Q: How can a small protein grip a site that mixes exposed strand edges, greasy patches and charged side chains? Each polar group it buries gives up water and needs a new partner.

A: That is the problem posed by this target, a GyrI-like domain-containing protein from Bacillales. The structures and binding effects discussed here are all computed, and none is measured.

Q: The target sequence is: MEILYALSYSIRMMPKGGYTPKDYYEYTVFPLEGIWDLDEEGRKLDYLNKNHFVYQLMIRQPDFVTRELFQRAVESVRAKKKHLPVDTATLESFSDGLCVQMMHHGSYDKEPETFSKMEKYCEEQGLIRIEKSHREIYITDARRTAPEKLKTVLRFKVSK

The starting minibinder is: QLEKYLGMDVDDEEANELPFIFDDSEPGYEASFSGQYTEELAEYEEELAEENEEGEYPSFSLEAMANGPSNLQ

Predicted starting complex, target first:
């Protein structure tokens, strides 16, 4: 997680360091996101085992960020924080297509209640969930927010 | 800016109580890395978070986040 924030704030602060990227505009660093899934072994179990969770953690970048600009940020962070494995982060293209989403209010361990509402909504709308993985978008800073006040957007892909 | 990419106003408590359909077809770019959850990694991440006393960046508990996911099977 530190890698994503180091890269994102390195890009955000480039103008203060004397380099203004092409087409730069002022923005707020986007929320942390995660895509959660199971590895092959976890999918074979008849219970949910966290030690078989796989994840992709992400922070969206503004439209002016090119692969060249991203690489400049990687080199800058590597020079400043030599022990961070910044090379494990990549700039990836994404779109989720048609999805159902809902804000989850409260602690993470209560997300099943929100997923149940989303699944019921799918049944009511004639939508089919097409992948078992899902995206979480962490709106609140968990360090500064009591568990009962957390806000997390939950999203999964659907088809008609 | 964020509302465009979520299709919702995160501060509108009334709108935030219901599921809805969202079409995320416009491509975007993310800084990304992937991993496998382990209890050892979660303990390591907690130790790093304790050392981030100045709050330079937002901080999250990987262990706590991993308590959320469900319906993956």
């Amino acid at each position: 997680m530190e890698i994503l924030y180091a890269l994102s704030y390195s890009i955000r602060m480039m103008p203060k360091g004397g380099y203004t990227p092409k087409d730069y505009y002022e923005y707020t660093v986007f929320p942390l996101e995660g895509i959660w899934d199971l590895d092959e072994e976890g999918r074979k179990l008849d219970y949910l085992n966290k030690n078989h969770f796989v994840y992709q953690l992400m922070i969206r970048q503004p439209d002016f960020v090119t692969r060249e600009l991203f690489q400049r940020a990687v080199e800058s962070v590597r020079a400043k924080k030599k022990h961070l494995p910044v090379d494990t982060a990549t700039l990836e293209s994404f779109s989720d297509g048609l999805c159902v989403q809902m804000m989850h209010h409260g602690s993470y361990d209560k997300e099943p209640e929100t997923f149940s509402k989303m699944e019921k909504y799918c049944e009511e709308q004639g939508l089919i969930r097409i992948e078992k993985s899902h995206r979480e978008i962490y709106i609140t800073d968990a360090r500064r927010t009591a568990p009962e006040k957390l806000k997390t957007v939950l999203r999964f892909k659907v088809s008609k | 800016q964020l509302e465009k990419y979520l299709g919702m106003d995160v501060d509108d408590e009334e709108a935030n109580e219901l599921p809805f359909i969202f079409d995320d077809s416009e491509p975007g770019y993310e800084a990304s890395f992937s991993g496998q959850y382990t209890e050892e990694l979660a303990e390591y991440e907690e130790e790093l978070a304790e050392e981030n006393e100045e709050g330079e960046y937002p901080s999250f508990s990987l262990e706590a986040m991993a308590n959320g996911p469900s319906n993956l099977q």

Each variant mutates the parent sequence, the best binder so far. What does D24A/E30D/G35S/E39P do?

A: In the binder's strands, Asp24 and Glu30 form salt bridges with target Arg155 and Arg135, and Gly35 pairs with target Tyr55. Helical Glu39 grazes target Asn51. The variant comes out behind in the prediction. Backbone pairing survives, but both salt bridges go, which may contribute.

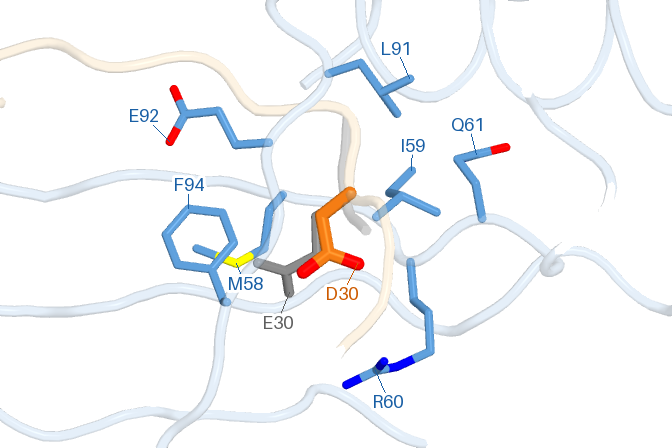
E30D beside target Met58, Arg60 and Phe94, with the old side chain gray, the new one orange and target residues blue. These views use one predicted model apiece and draw its polar contacts as dashes; the description keeps to bonds found in a majority of the models.

Q: What about P19A/F60M, in the loops?

A: Binder Pro19 touches target Met102, Met118 and Tyr121, while Phe60 nestles among target Met1, Tyr5, Leu32, Tyr138 and Ala142. Predicted affinity falls. Both replacements keep those neighbors, so the contacts leave this unexplained.

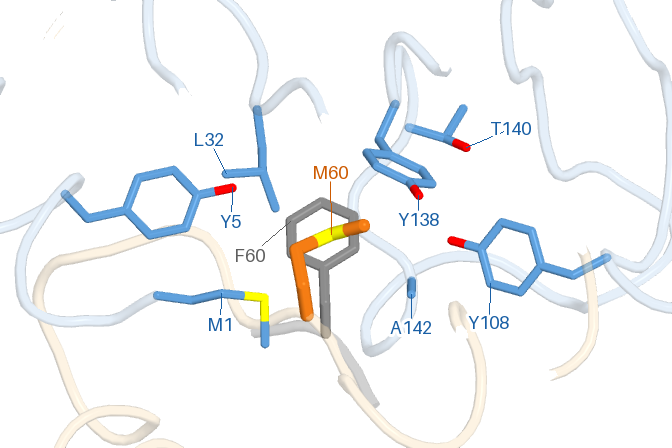
F60M among target Met1, Tyr5, Leu32 and Tyr138.

Q: And E17L/E30F/E63D/P69A?

A: Binder Glu30 lies against target Met58, Ile59, Arg60 and Phe94, near the like charge of target Glu33. Glu17 and Glu63 skim target Met102 and Lys50, and Pro69 touches target Trp36, Phe53 and His134. This variant is superior by the score and becomes the parent. Phe30 keeps the packing, Asp63 forms a salt bridge with Lys50, and Ala69 retains only Trp36. A ring plausibly suits the greasy patch better than an acid, though no mutation is isolated.

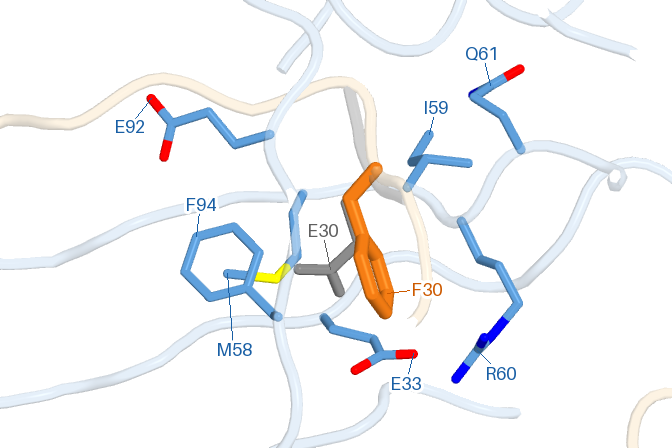
E30F near target Glu33, Met58, Arg60 and Phe94.

Q: How does F30A/L72A fare?

A: Binder Phe30 covers that patch, and Leu72, in the tail, contacts target Trp36, Asp37, Leu38, Phe53 and His134. Predicted affinity falls steeply. Ala30 loses Ile59 and Arg60, and Ala72 reaches only His134, probably leaving two hydrophobic sites underfilled.

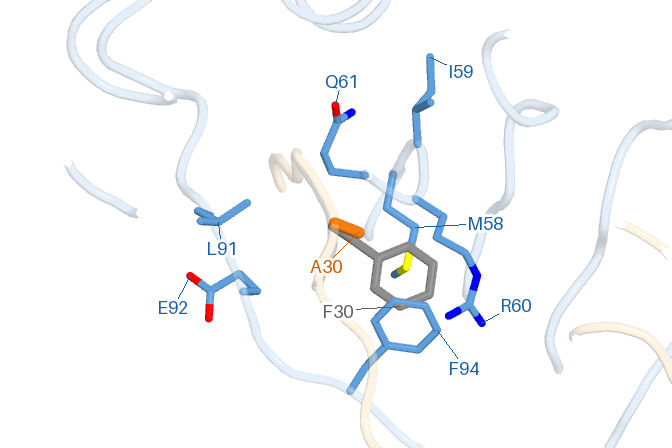
F30A facing target Met58, Ile59, Arg60 and Phe94.

Q: What happens with G35A/S61D?

A: Binder Gly35 meets target Tyr55 through backbone alone, and loop residue Ser61 has no lasting partner. The pair is predicted to improve binding and is carried forward. Ala35 now rests against Tyr55, and Asp61 brushes target Arg143. The methyl may add packing and steady the strand, but the acid could also contribute.

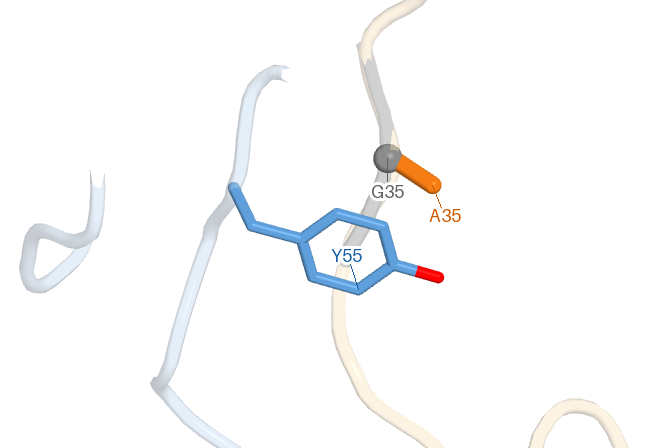
G35A next to target Tyr55.

Q: And F33Y/A35H, along that strand?

A: Binder Phe33 sits against target Met1, Leu4 and Leu57, and Ala35 against target Tyr55. The prediction is about level, so the parent stays. Tyr33 adds a hydrogen bond to Met1's backbone and His35 keeps the Tyr55 contact. The new bond may merely replace one to water.

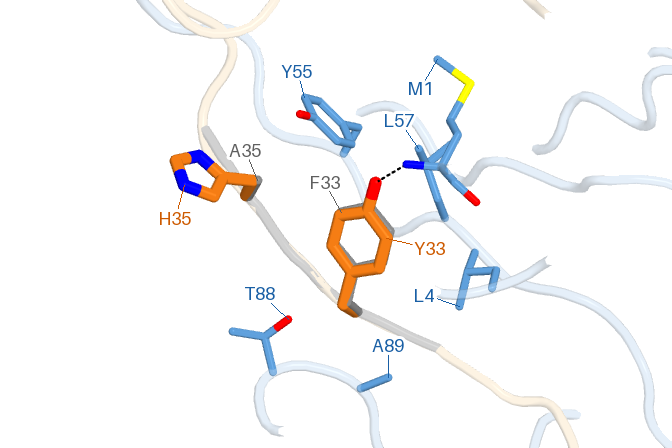
F33Y and A35H with target Met1, Leu4, Tyr55 and Leu57.

Q: What about F20Q/F22L, in the first strand?

A: Binder Phe20 and Phe22 pair with the backbones of target Gln101 and Cys99, and Phe22 also reaches target Arg155. Predicted affinity hardly moves, and neither mutation is kept. Gln20 adds a hydrogen bond to Gln101, while Leu22 loses Arg155. Preserved strand pairing may explain the tolerance.

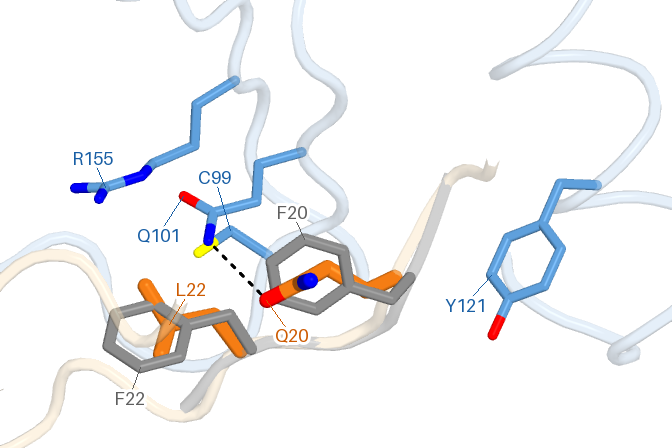
F20Q and F22L beside target Cys99, Gln101 and Arg155.

Q: What does L41R do alone?

A: Binder Leu41, in the second helix, leans on target Tyr55. The variant comes out ahead in the prediction and becomes the parent. Arg41 only grazes Tyr55, binder Phe33 gains target Ile3, and several contacts elsewhere disappear. These shifts offer no clear explanation.

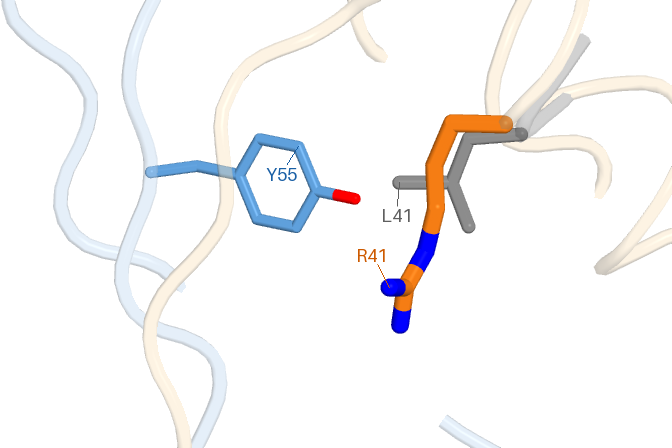
L41R near target Tyr55.

Q: How about S34D/A35R/N52D/F60P?

A: Binder Ser34 and Ala35 adjoin target Tyr55, Asn52 skims target Arg143, and Phe60 fills its hydrophobic pocket. This variant is far inferior by the score. Asp34 touches target Gln56, Arg35 hydrogen-bonds to target Thr88, and Asp52 pairs with Arg143, but Pro60 retains only target Met1. The emptied pocket probably outweighs those gains.

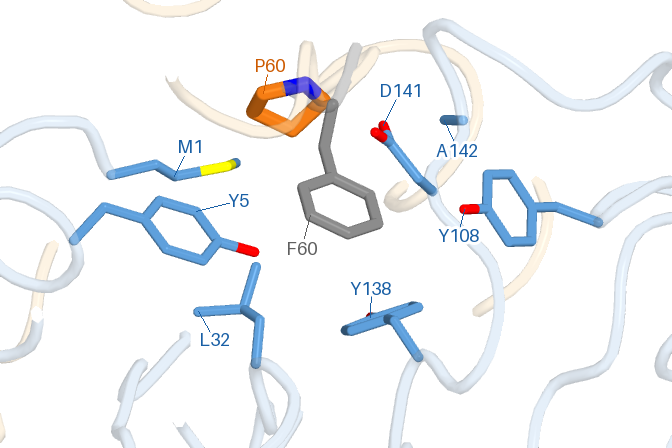
F60P with target Met1, Tyr5, Leu32 and Tyr138.

Q: And I21V/N52D?

A: Binder Ile21, in the first strand, touches target Leu98, Tyr121 and Leu127, while Asn52 skims target Arg143. Predicted binding is essentially unchanged, so the parent stands. Val21 loses Leu127, and Asp52 here sits near target Glu2 without a salt bridge. Both changes seem tolerable.

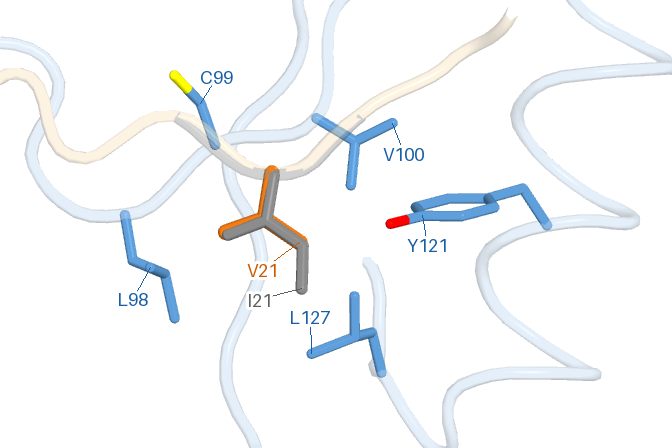
I21V among target Leu98, Tyr121 and Leu127.

Q: What comes of L6M/F20L/E56R/G68L?

A: Binder Leu6 touches target Ile137, Phe20 lies on target Gln101, and Glu56 forms a salt bridge with target Lys81. Gly68, in the third helix, lies lightly against target Tyr108, Glu111 and Glu136. The set is predicted to impair binding severely. Met6 adds target Val153 and Leu20 keeps Gln101, but Arg56 loses the bridge and Leu68 presses against both glutamates. Charge reversal and crowding of acids are plausible causes.

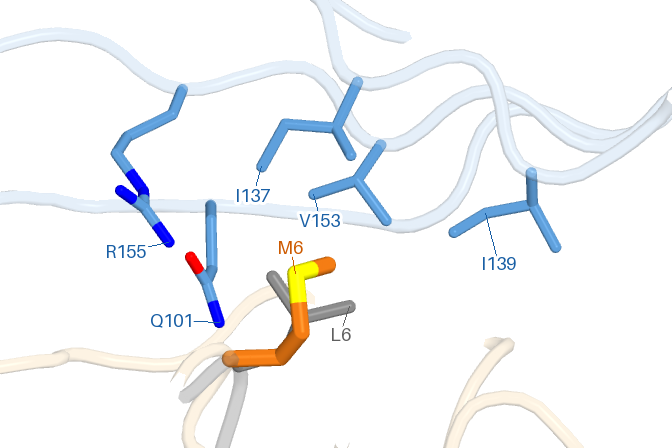
L6M near target Gln101, Ile137 and Val153.

Q: What about P58M/S59I?

A: In the binder's long loop, Pro58 touches target Tyr5 and Asp141, and Ser59 hydrogen-bonds to target Arg143 through backbone and side chain. Predicted affinity falls. Met58 adds target Thr140, but Ile59 loses both bonds to Arg143. The loop may need its polar anchor, its proline stiffness, or both.

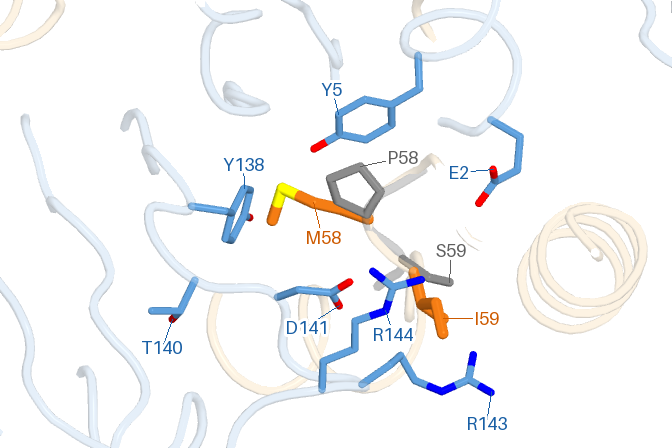
P58M and S59I beside target Tyr5, Asp141 and Arg143.

Q: And F22N/E56K?

A: Binder Phe22 covers target Cys99, Gln101 and Arg155, and Glu56 pairs with target Lys81. The variant comes out behind in the prediction. Asn22 hydrogen-bonds to Gln101 but loses packing on the other two, and Lys56 forfeits the salt bridge. Either loss could be responsible.

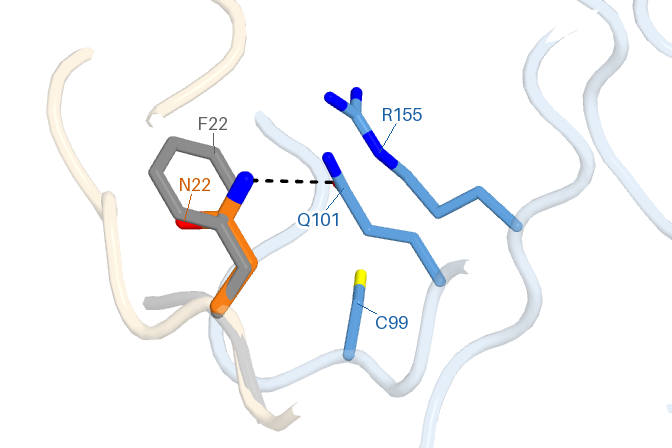
F22N facing target Cys99, Gln101 and Arg155.

Q: What does Y57F change?

A: Binder Tyr57 lies on target Tyr5, Ala6 and Tyr9 and hydrogen-bonds to target Lys81. The two are about even by the score, and the parent is retained. Phe57 keeps the packing without the bond, suggesting that the hydroxyl adds little.

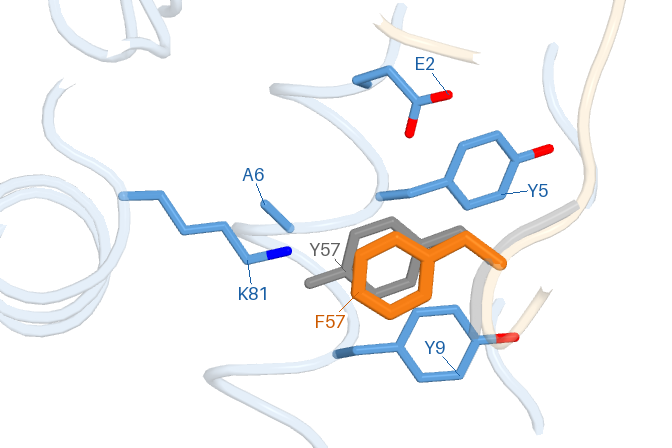
Y57F with target Tyr5, Ala6, Tyr9 and Lys81.

Q: And D63N?

A: Binder Asp63, in the third helix, forms a salt bridge with target Lys50. Predicted affinity holds steady, and Asp63 stays. Asn63 hydrogen-bonds to the same lysine, so a neutral partner appears sufficient.

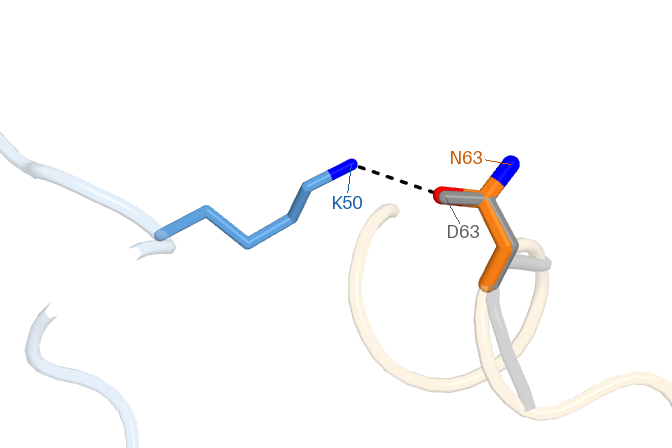
D63N beside target Lys50.

Q: How does E26L/A31H/A66L/N67D fare?

A: Binder Glu26 brushes target Phe94, and strand residue Ala31 fits against target Gln61 and Phe70. Helical Ala66 touches target Trp36 and Lys50, and Asn67 hydrogen-bonds to that lysine. The variant comes out far behind in the prediction. Leu26 stays peripheral, His31 and Leu66 add target Leu7 and Phe53 respectively, and Asp67 leaves Lys50 for target Asp109. Crowding or repulsion between acids could be the cost.

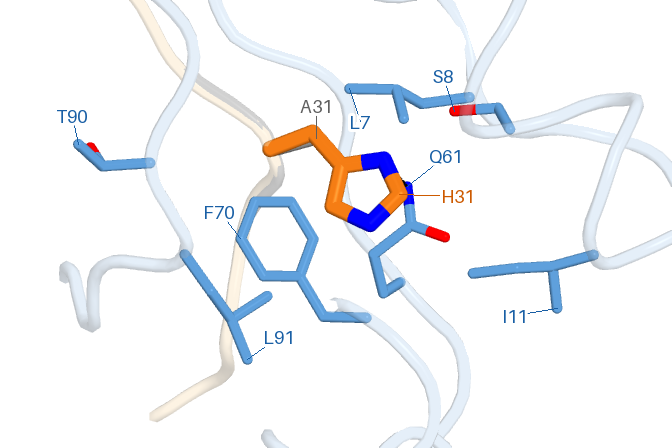
A31H among target Leu7, Gln61 and Phe70.

Q: What about F30L/E54N/E56N/F60I?

A: Binder Phe30 and Phe60 occupy their hydrophobic sites, Glu54 has no steady partner, and Glu56 pairs with target Lys81. These mutations are predicted to impair binding. Leu30 keeps its neighbors and Asn54 stays free, but Asn56 loses Lys81 and Ile60 touches only target Met1. Those two losses are the likeliest reasons.

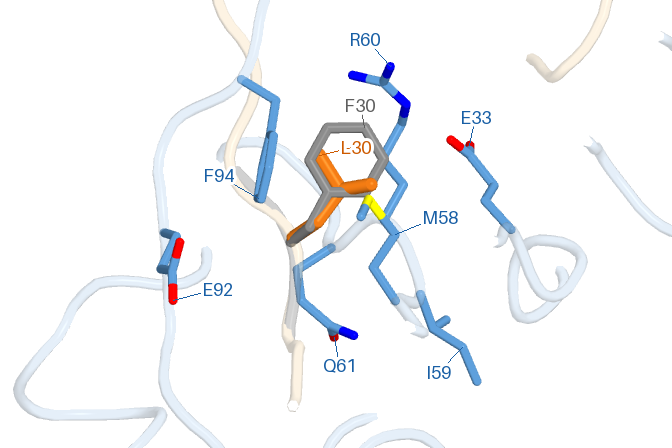
F30L against target Met58, Ile59, Arg60 and Phe94.

Q: And S32A?

A: Binder Ser32, in the second strand, hydrogen-bonds to target Gln56 and pairs with target Thr90. Predicted affinity is about the same, so the parent remains. Ala32 keeps the pairing and trades the Gln56 bond for packing on target Met58 and Glu92, apparently an even exchange.

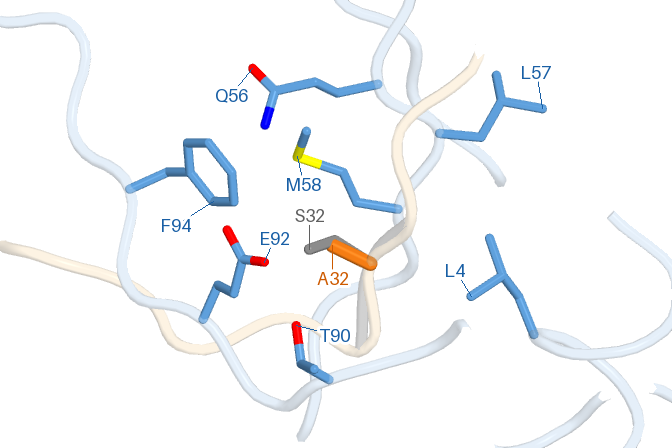
S32A near target Gln56, Met58, Thr90 and Glu92.

Q: Which design is best overall?

A: The one carrying E17L/E30F/G35A/L41R/S61D/E63D/P69A. It comes out far ahead of the start in the prediction, with a confidently modelled interface.

Its sequence is: QLEKYLGMDVDDEEANLLPFIFDDSEPGYFASFSAQYTEERAEYEEELAEENEEGEYPSFDLDAMANGASNLQ

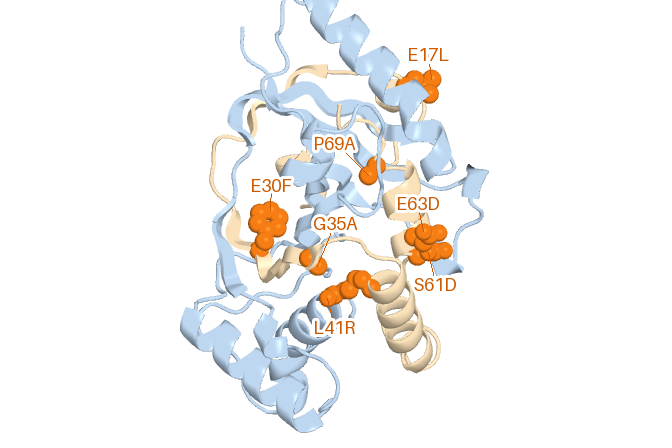
The final complex, with the target pale blue, the binder pale orange and side chains that differ from the start as orange spheres.

Q: So what does this target want from a binder?

A: The predictions favor two binder strands, spanning roughly positions 20 to 37, paired with the target's backbone. Around them, they favor large hydrophobic side chains at binder Phe30, Phe60 and Leu72, a ring at 57, an acid at 56 for target Lys81, and Pro58 and Ser59 in the loop. Position 63 accepts an acid or amide, 32 serine or alanine, and arginine is preferred to leucine at 41.

They disfavor shrinking the hydrophobic anchors, removing the acid at 56, and adding bulk at 31, 66 or 68, though that evidence comes from combined mutations. Extra contacts alone do not reliably raise predicted affinity.